# Nanobody design against a putative addiction module antidote protein

The binder covered a surface made of two parts: the target's N-terminal loop, and an adjoining helical face rich in aromatic and aliphatic side chains. The target was a putative addiction module antidote protein from Gammaproteobacteria, or possibly one domain of it, and the binder was a nanobody (VHH). Every structure and outcome described here was computed, and none was measured in an assay.

Target sequence: MKTQQFDVSKYLDNDEMIAEYLKVAIEENDMSYFMLALGNVAKAKGMTQIAKDTGLGRESLYKAISGASQPKLDTVSKILNAIGLSLDIKQGSVSH

Starting nanobody: EVQLVESGGGLVQAGGSLRLSCVASGITGNLLFMAWYRQPPGNERDWVATIELFLKFYADSVKGRFTVSRDNAKNTLYLQMNSLEPEDTATYYCWDEYRKIWGQGTLVTVSS

The two are predicted to dock like this:
Amino acid sequence: MKTQQFDVSKYLDNDEMIAEYLKVAIEENDMSYFMLALGNVAKAKGMTQIAKDTGLGRESLYKAISGASQPKLDTVSKILNAIGLSLDIKQGSVSH
Amino acid sequence: EVQLVESGGGLVQAGGSLRLSCVASGITGNLLFMAWYRQPPGNERDWVATIELFLKFYADSVKGRFTVSRDNAKNTLYLQMNSLEPEDTATYYCWDEYRKIWGQGTLVTVSS
């Protein structure tokens, strides 16, 4: 009997939930956490399809979403576009 | 060195409650992708609960009885266990999905 293991990607099947999930992850000011969250979303959407849509090799995609690397902004943008999202610039708080 | 240390286990009678803690040391940043697993005597390690960002998930066997939470200021993950049953007897482990590390475990024994 195999150990029961949890896979959050099986629950990421709603585009609005996915967007909120990634928004909360990026607000933590640690790109590694964001990439782990993005990896869970990529797994939910299908790694083979994401690799095809982004033009990345599967190995390169895996490394980008592992949380242990810091991928290029272009790579992050391509993965987001492949899942129907895009980067946006929001004015932050300014301290004087 | 990053370490996870569980505590709060012990002997409790059926129907009782315990709160487990998992304290992380040697880390920078938050405990955003965490889980609890348990290993009953003579069995394999099974998933219990997960907290990822704002999302919480539970195994069917513990829904409504267990609550996972965290306190980022204290780098601590919690598992509140209510209405304990003898089948909840196990060594409980915390798991950090981001850092890929296990804690050492804390034994919970539920007597009838």

In the starting model, the nanobody's framework met the target's N-terminal loop, CDR2 stretched from target Phe6 to Tyr21 and Val24, and CDR1 and CDR3 gathered around target Tyr33 and Leu36. Numbering is sequential along each chain and follows no antibody scheme. All mutations were in the binder, and each variant was made from and compared with the working design, the best one up to that point.

## The rim of the interface

Following mutation of leucine 31 to methionine in CDR1, the binder was predicted to hold the target about as tightly as before. The leucine had made no lasting contact, and the methionine only grazed target Tyr33. One hydrophobic side chain probably served as well as another this far out, and leucine stayed.

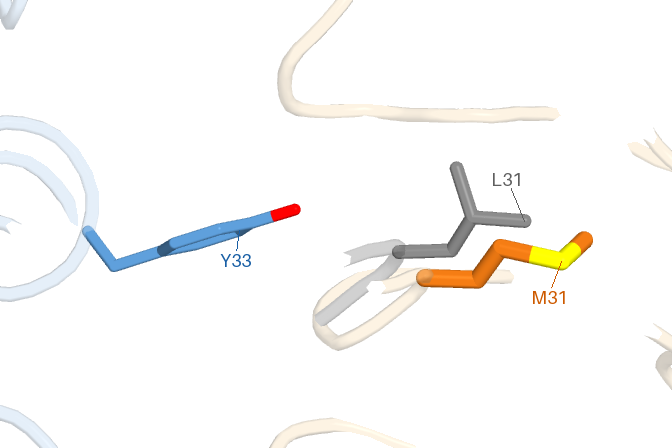
Leucine 31 to methionine beside target Tyr33, with the old side chain in gray, the new one in orange and target residues in blue. Throughout, dashed lines are the polar contacts of just the one model drawn; the text goes by what most predictions agree on, which may be fewer bonds.

Alanine 59 to serine, in CDR2, was judged neutral for predicted binding. The alanine had brushed target Gln4, while the serine found no regular partner. So faint a contact seemed to matter little, and the mutation was not kept.

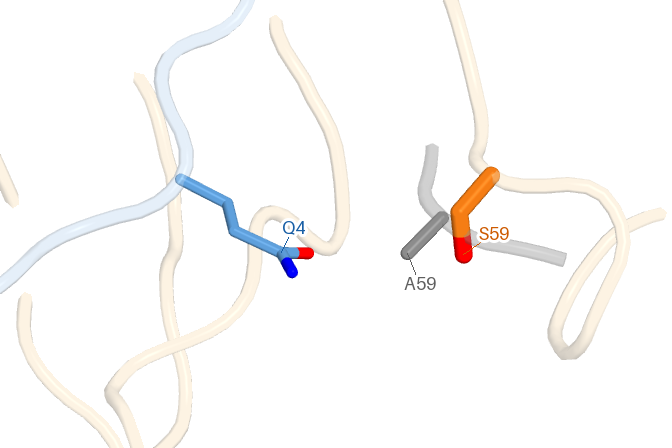
Alanine 59 to serine, shown with target Gln4.

## The CDR loops over the helical face

Phenylalanine 33 to aspartate in CDR1, with phenylalanine 54 to alanine and phenylalanine 57 to leucine in CDR2, appeared unfavorable to modelled binding. Binder Phe33 had rested against target Tyr33, Leu36 and Ala37, Phe54 against Glu20, Tyr21 and Val24, and Phe57 against Phe6, Val8 and Tyr11. The variant could not be placed reliably and was dropped. Removing these rings presumably stripped away much hydrophobic contact, but no single mutation could be blamed.

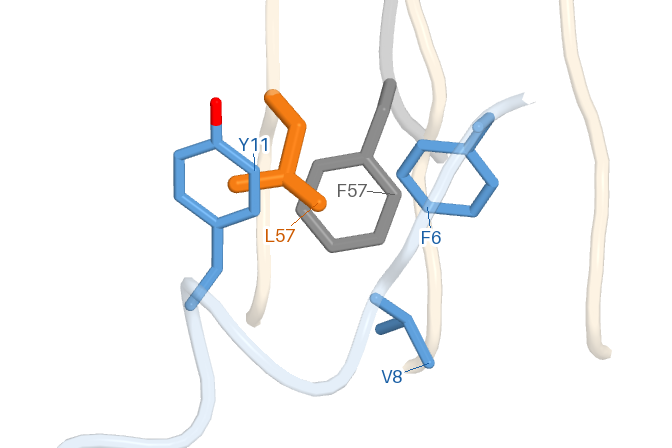
Phenylalanine 57 to leucine, shown with target Phe6, Val8 and Tyr11.

With glutamate 52 changed to proline in CDR2, the binder was expected to associate less readily. The glutamate had touched target Val8 and formed hydrogen bonds with Tyr21 and Asn40, whereas the variant's position on the target was uncertain. Proline's side chain cannot make such bonds, and its ring may also have strained the loop. Glutamate stayed.

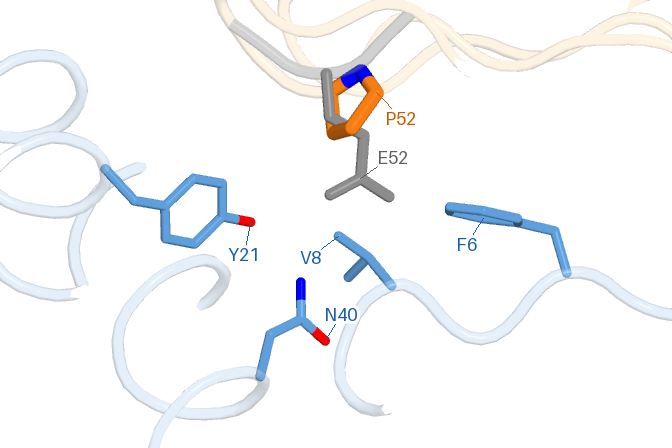
Glutamate 52 to proline, shown with target Phe6, Val8, Tyr21 and Asn40.

After tyrosine 98 was mutated to leucine in CDR3, the binder was predicted to bind more tightly. The leucine kept the tyrosine's contacts with target Ser32, Tyr33 and Leu36 and gave up Gly67, while binder Leu32 gained a backbone hydrogen bond to target Tyr33. The smaller side chain may have let the neighboring CDR1 settle closer. This variant became the working design.

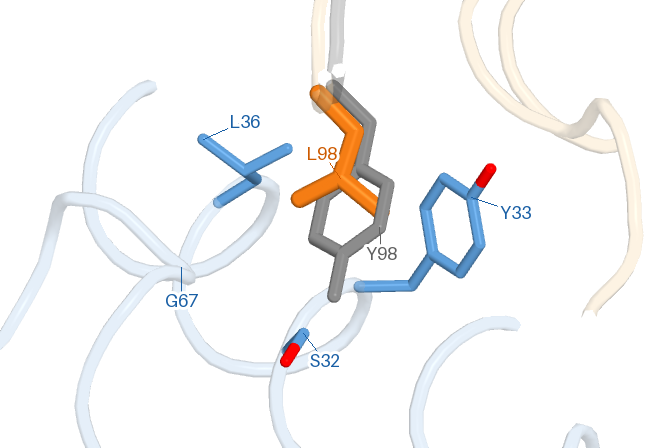
Tyrosine 98 to leucine, shown with target Ser32, Tyr33, Leu36 and Gly67.

For phenylalanine 33 to asparagine in CDR1, the computed verdict was strongly unfavorable. The ring had lain against target Tyr33, Leu36 and Ala37, and without it no dependable arrangement of the complex emerged. A small polar amide was probably a poor cover for this hydrophobic patch, and the variant was discarded.

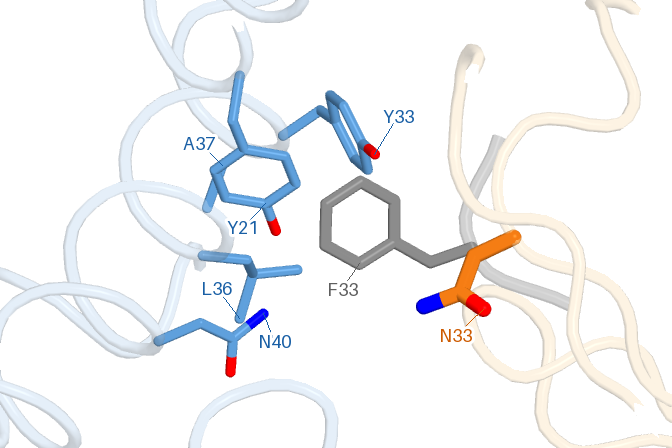
Phenylalanine 33 to asparagine, shown with target Tyr21, Tyr33, Leu36, Ala37 and Asn40.

Leucine 55 to threonine, in CDR2, appeared very damaging to predicted binding. The leucine had leaned on target Tyr21, and the threonine variant could not be positioned with confidence. Being shorter and more polar, threonine may have left that aromatic ring poorly covered. Leucine was retained.

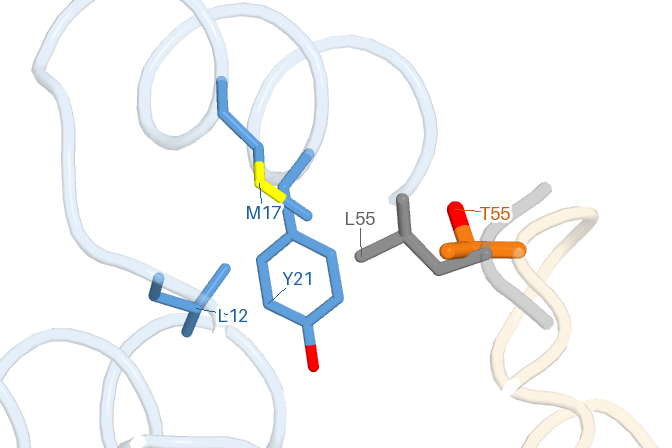
Leucine 55 to threonine, shown with target Leu12, Met17 and Tyr21.

## The junction with the N-terminal loop

With threonine 50 changed to phenylalanine in CDR2, the binder was expected to associate about as readily as the working design. Both side chains met target Phe6. Binder Phe33 gained contact with target Tyr21, and framework Arg45 formed a backbone-to-backbone hydrogen bond with target Lys2 and a hydrogen bond to Thr3. However, binder Tyr37 lost its packing against target Gln5. Gains and loss may have cancelled, and the mutation was not adopted.

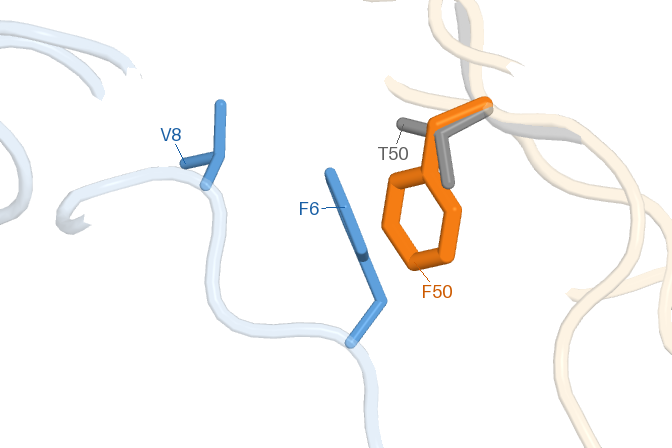
Threonine 50 to phenylalanine, shown with target Phe6 and Val8.

Following mutation of the same threonine 50 to valine, tighter binding was predicted. Valine also met target Phe6 and brought the same new contacts for binder Phe33 and Arg45, this time without the loss at Tyr37. It has threonine's shape with a methyl in place of the hydroxyl, so it likely suited the aromatic neighbor without adding awkward bulk. Val50 joined Leu98 in the working design.

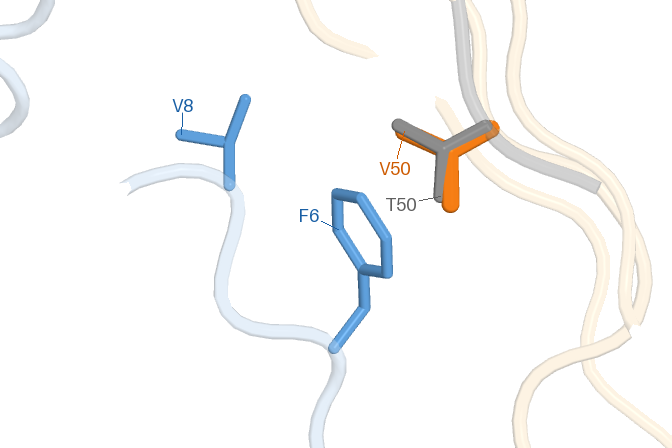
Threonine 50 to valine, shown with target Phe6 and Val8.

## Around target Tyr21, Tyr33 and Leu36

Phenylalanine 33 to glutamate, in CDR1, was judged strongly unfavorable for predicted binding. The ring had by now spanned target Tyr21, Tyr33, Leu36 and Ala37, but the glutamate only skimmed Phe6. Binder Asn30 and Leu32 lost their backbone hydrogen bonds to target Tyr33, and new contacts from binder Glu52 and Leu53 evidently did not compensate. As with asparagine, a polar group seemed unable to replace the ring, and phenylalanine stayed.

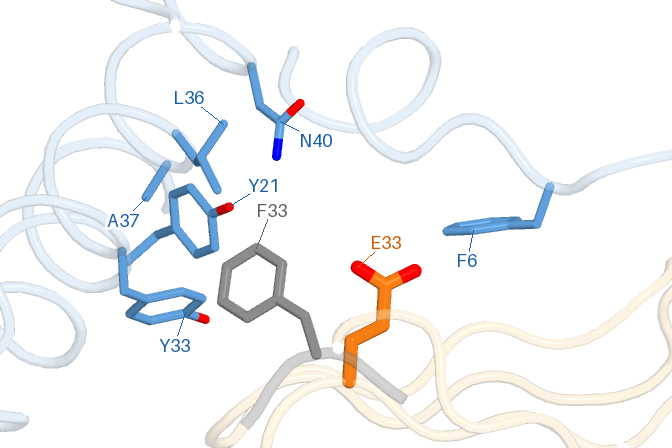
Phenylalanine 33 to glutamate, shown with target Phe6, Tyr21, Tyr33, Leu36, Ala37 and Asn40.

Leucine 98 to valine, in CDR3, appeared to weaken modelled binding. Valine kept target Tyr33 but no longer reached Ser32 or Leu36. Binder Leu32 lost its backbone hydrogen bond to target Tyr33 and binder Phe33 lost target Ala37, although binder Leu55 picked up target Met17. Valine was probably too short to fill the site, and it was not kept.

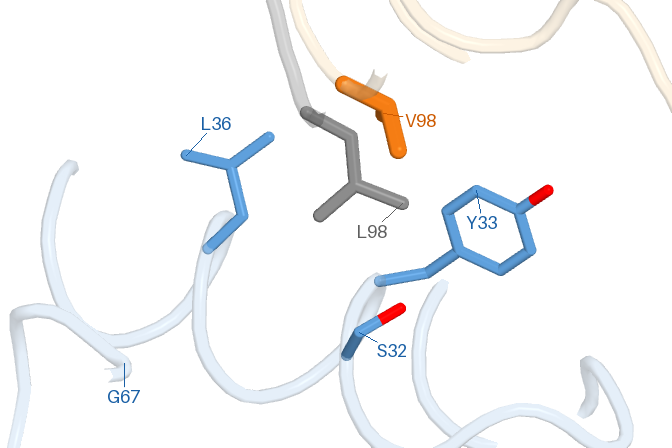
Leucine 98 to valine, shown with target Ser32, Tyr33, Leu36 and Gly67.

With leucine 32 to tryptophan and phenylalanine 33 to tyrosine in CDR1, plus glutamate 52 to aspartate in CDR2, the binder was expected to associate more readily. Trp32 kept the leucine's contacts with target Glu28 and Tyr33, though not its backbone hydrogen bond. The binder's new Tyr33 held on to target Leu36 and traded the phenylalanine's other partners for Val8. Asp52 left Val8, kept the hydrogen bond to target Tyr21, lay against that ring and added a hydrogen bond to target Tyr33.

Binder Leu53 also reached target Tyr33, while binder Asn30 and Arg99 lost their hydrogen bonds to it. A shorter acid bridging the target's tyrosines beside larger aromatics may have fitted better, but the contributions could not be separated. All three mutations entered the working design.

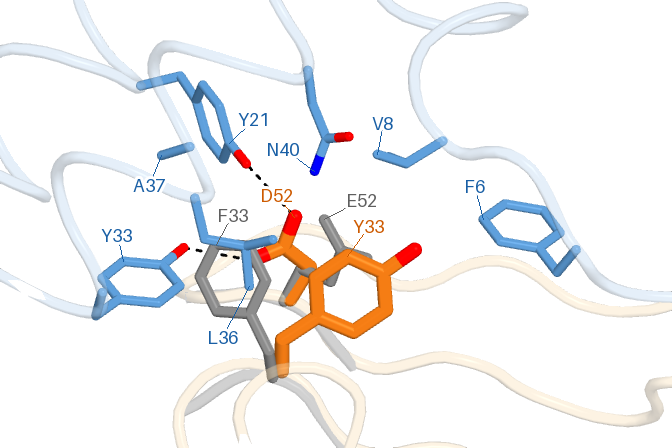
Phenylalanine 33 to tyrosine and glutamate 52 to aspartate, shown with target Phe6, Val8, Tyr21, Tyr33, Leu36, Ala37 and Asn40.

After phenylalanine 54 was mutated to proline in CDR2, weaker binding was predicted. Proline still touched target Tyr21 and Val24 but not Glu20, and neighboring Leu53 came away from target Tyr21, Val24 and Ala25. This suggested a distorted loop, which additions such as a hydrogen bond from binder Trp32 to target Asp30 did not offset. The variant was set aside.

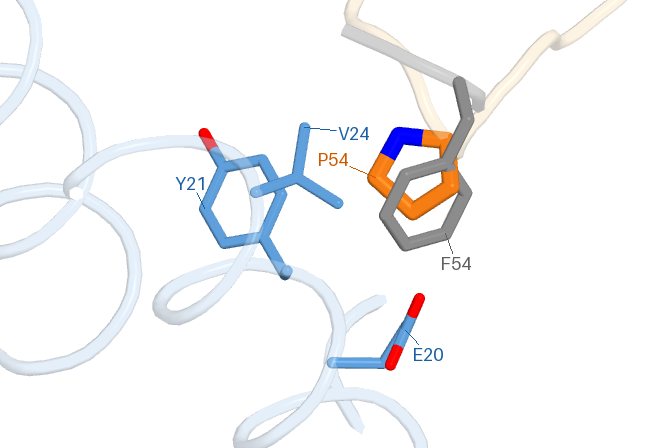
Phenylalanine 54 to proline, shown with target Glu20, Tyr21 and Val24.

For glycine 29 to leucine in CDR1, phenylalanine 54 to tyrosine in CDR2 and glutamate 97 to arginine in CDR3, the joint prediction was strongly unfavorable. Leu29 lost the glycine's faint contact with target Asp30, which binder Asn30 now hydrogen bonded. Tyr54 kept target Tyr21 and Val24 and bonded to the Tyr21 backbone, but lost Glu20. Arg97 lay against target Leu36, as the glutamate had.

Farther away, hydrogen bonds from binder Tyr37 to target Gln5 and from binder Arg45 to target Thr3 disappeared. The charge reversal may have disturbed the framework's hold on the loop, though no mutation was isolated. None was kept.

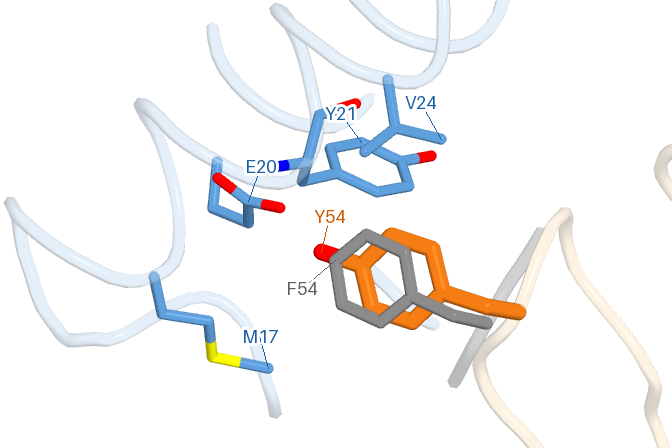
Phenylalanine 54 to tyrosine, shown with target Met17, Glu20, Tyr21 and Val24.

Tryptophan 32 to leucine in CDR1, aspartate 52 to histidine in CDR2 and leucine 98 to tyrosine in CDR3 together appeared very damaging to computed binding. Leu32 and Tyr98, both starting residues, touched the same target residues as the side chains they replaced. His52 kept the hydrogen bond to target Tyr21 and met Val8, but lost the bond to target Tyr33.

Binder Asn30 and Tyr33 gained backbone-involving hydrogen bonds with target Tyr33, yet packing was lost between binder Tyr33 and target Val8, Leu53 and target Tyr33, and Glu97 and target Leu36. Undoing Leu98 plausibly contributed, given its earlier result, but each mutation's share remained unknown. The working design stood.

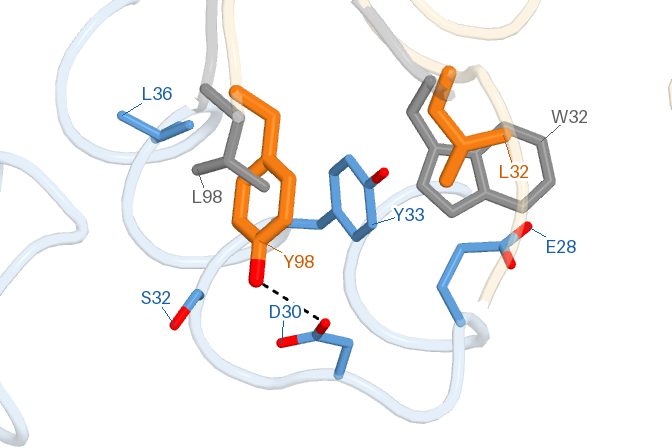
Leucine 98 to tyrosine and tryptophan 32 to leucine, shown with target Glu28, Asp30, Ser32, Tyr33 and Leu36.

## The patches near target Phe6 and Tyr33

With phenylalanine 57 changed to leucine in CDR2, now on its own, the binder was expected to associate less readily. Leucine kept target Phe6 and Tyr11 but lost Val8. The broad, flat ring seemed better able to span this hydrophobic cluster, and it was retained.

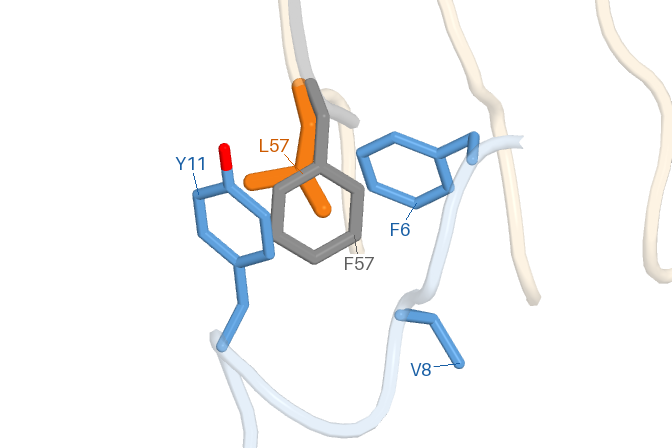
Phenylalanine 57 to leucine, shown with target Phe6, Val8 and Tyr11.

Following mutation of glutamate 97 to methionine in CDR3, much weaker binding was predicted. The side chain moved from target Leu36 to Phe6. The two Tyr33 rings came into contact and binder Tyr37 bonded to the backbone of target Gln4, but binder Gln39 left target Met1, and the Tyr37 and Arg45 hydrogen bonds to target Gln5 and Thr3 broke. The Arg97 variant had lost those same bonds, suggesting that glutamate indirectly helped align the framework with the loop. It stayed in place.

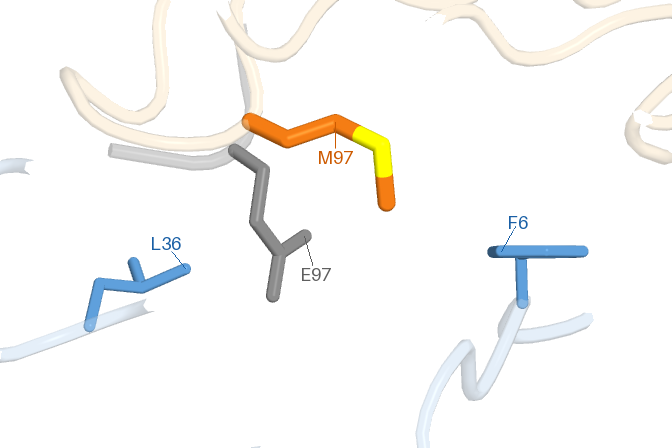
Glutamate 97 to methionine, shown with target Phe6 and Leu36.

Tryptophan 32 to glycine, in CDR1, was judged strongly unfavorable for modelled binding. The tryptophan had covered target Glu28 and Tyr33, whereas glycine hardly reached the tyrosine, and binder Tyr33 lost target Leu36. Binder Asn30 and Leu53 picked up target Glu28, but apparently could not make up for the missing bulk and a more flexible backbone. Tryptophan was kept.

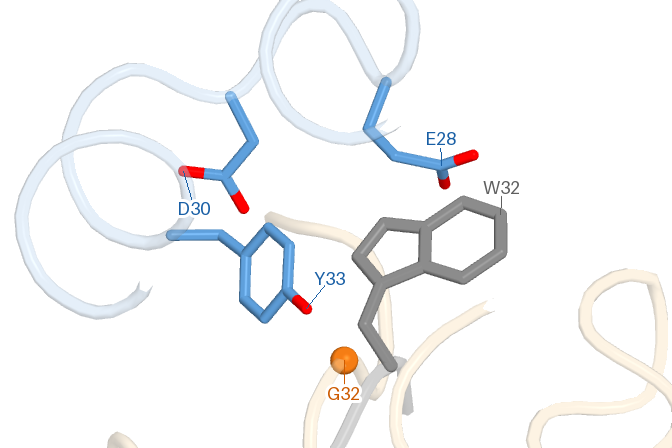
Tryptophan 32 to glycine, shown with target Glu28, Asp30 and Tyr33.

Leucine 98 to isoleucine, in CDR3, appeared unfavorable to predicted binding. Like valine, isoleucine kept only target Tyr33 and lost Ser32 and Leu36, and binder Glu97 also left target Leu36. Since isoleucine matches leucine in size, the branch next to the backbone that it shares with valine was the likelier problem. Leucine remained.

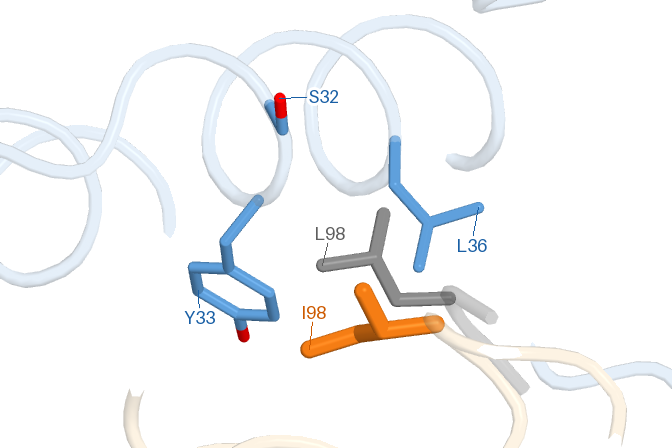
Leucine 98 to isoleucine, shown with target Ser32, Tyr33 and Leu36.

## The complex as a whole

The best design overall carried leucine 32 to tryptophan, phenylalanine 33 to tyrosine, threonine 50 to valine, glutamate 52 to aspartate and tyrosine 98 to leucine. It was predicted to bind far better than the starting nanobody, and its interface was modelled with confidence.

Final nanobody: EVQLVESGGGLVQAGGSLRLSCVASGITGNLWYMAWYRQPPGNERDWVAVIDLFLKFYADSVKGRFTVSRDNAKNTLYLQMNSLEPEDTATYYCWDELRKIWGQGTLVTVSS

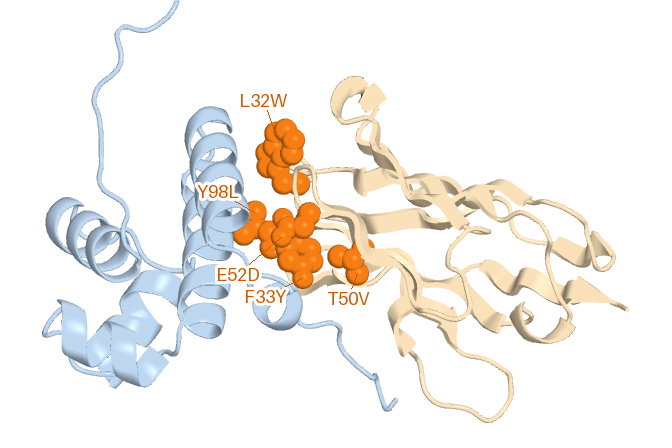
The final complex, with the target in pale blue, the binder in pale orange and the side chains that differ from the start as orange spheres.

On the helical face, the predictions favored hydrophobic cover for target Tyr21, Val24, Tyr33 and Leu36. In the binder, that meant a large side chain at 32, an aromatic at 33, leucine at 53 (never varied) and 55, and phenylalanine at 54. Position 98 preferred leucine to tyrosine, valine or isoleucine. Amid this packing, an acid at 52 bonded to the target's tyrosines, although the support for Asp52, Trp32 and binder Tyr33 came only as a set.

Around target Phe6 and the N-terminal loop, the predictions favored compact, nonpolar valine at 50, phenylalanine at 57 and glutamate at 97, with framework Tyr37 and Arg45 hydrogen bonded to the loop. The conservative swaps at 31 and 59 made little difference. The choices to avoid, by these predictions, were asparagine or an acid at 33, glycine at 32, proline at 52 or 54, threonine at 55, methionine at 97 and a β-branched side chain at 98.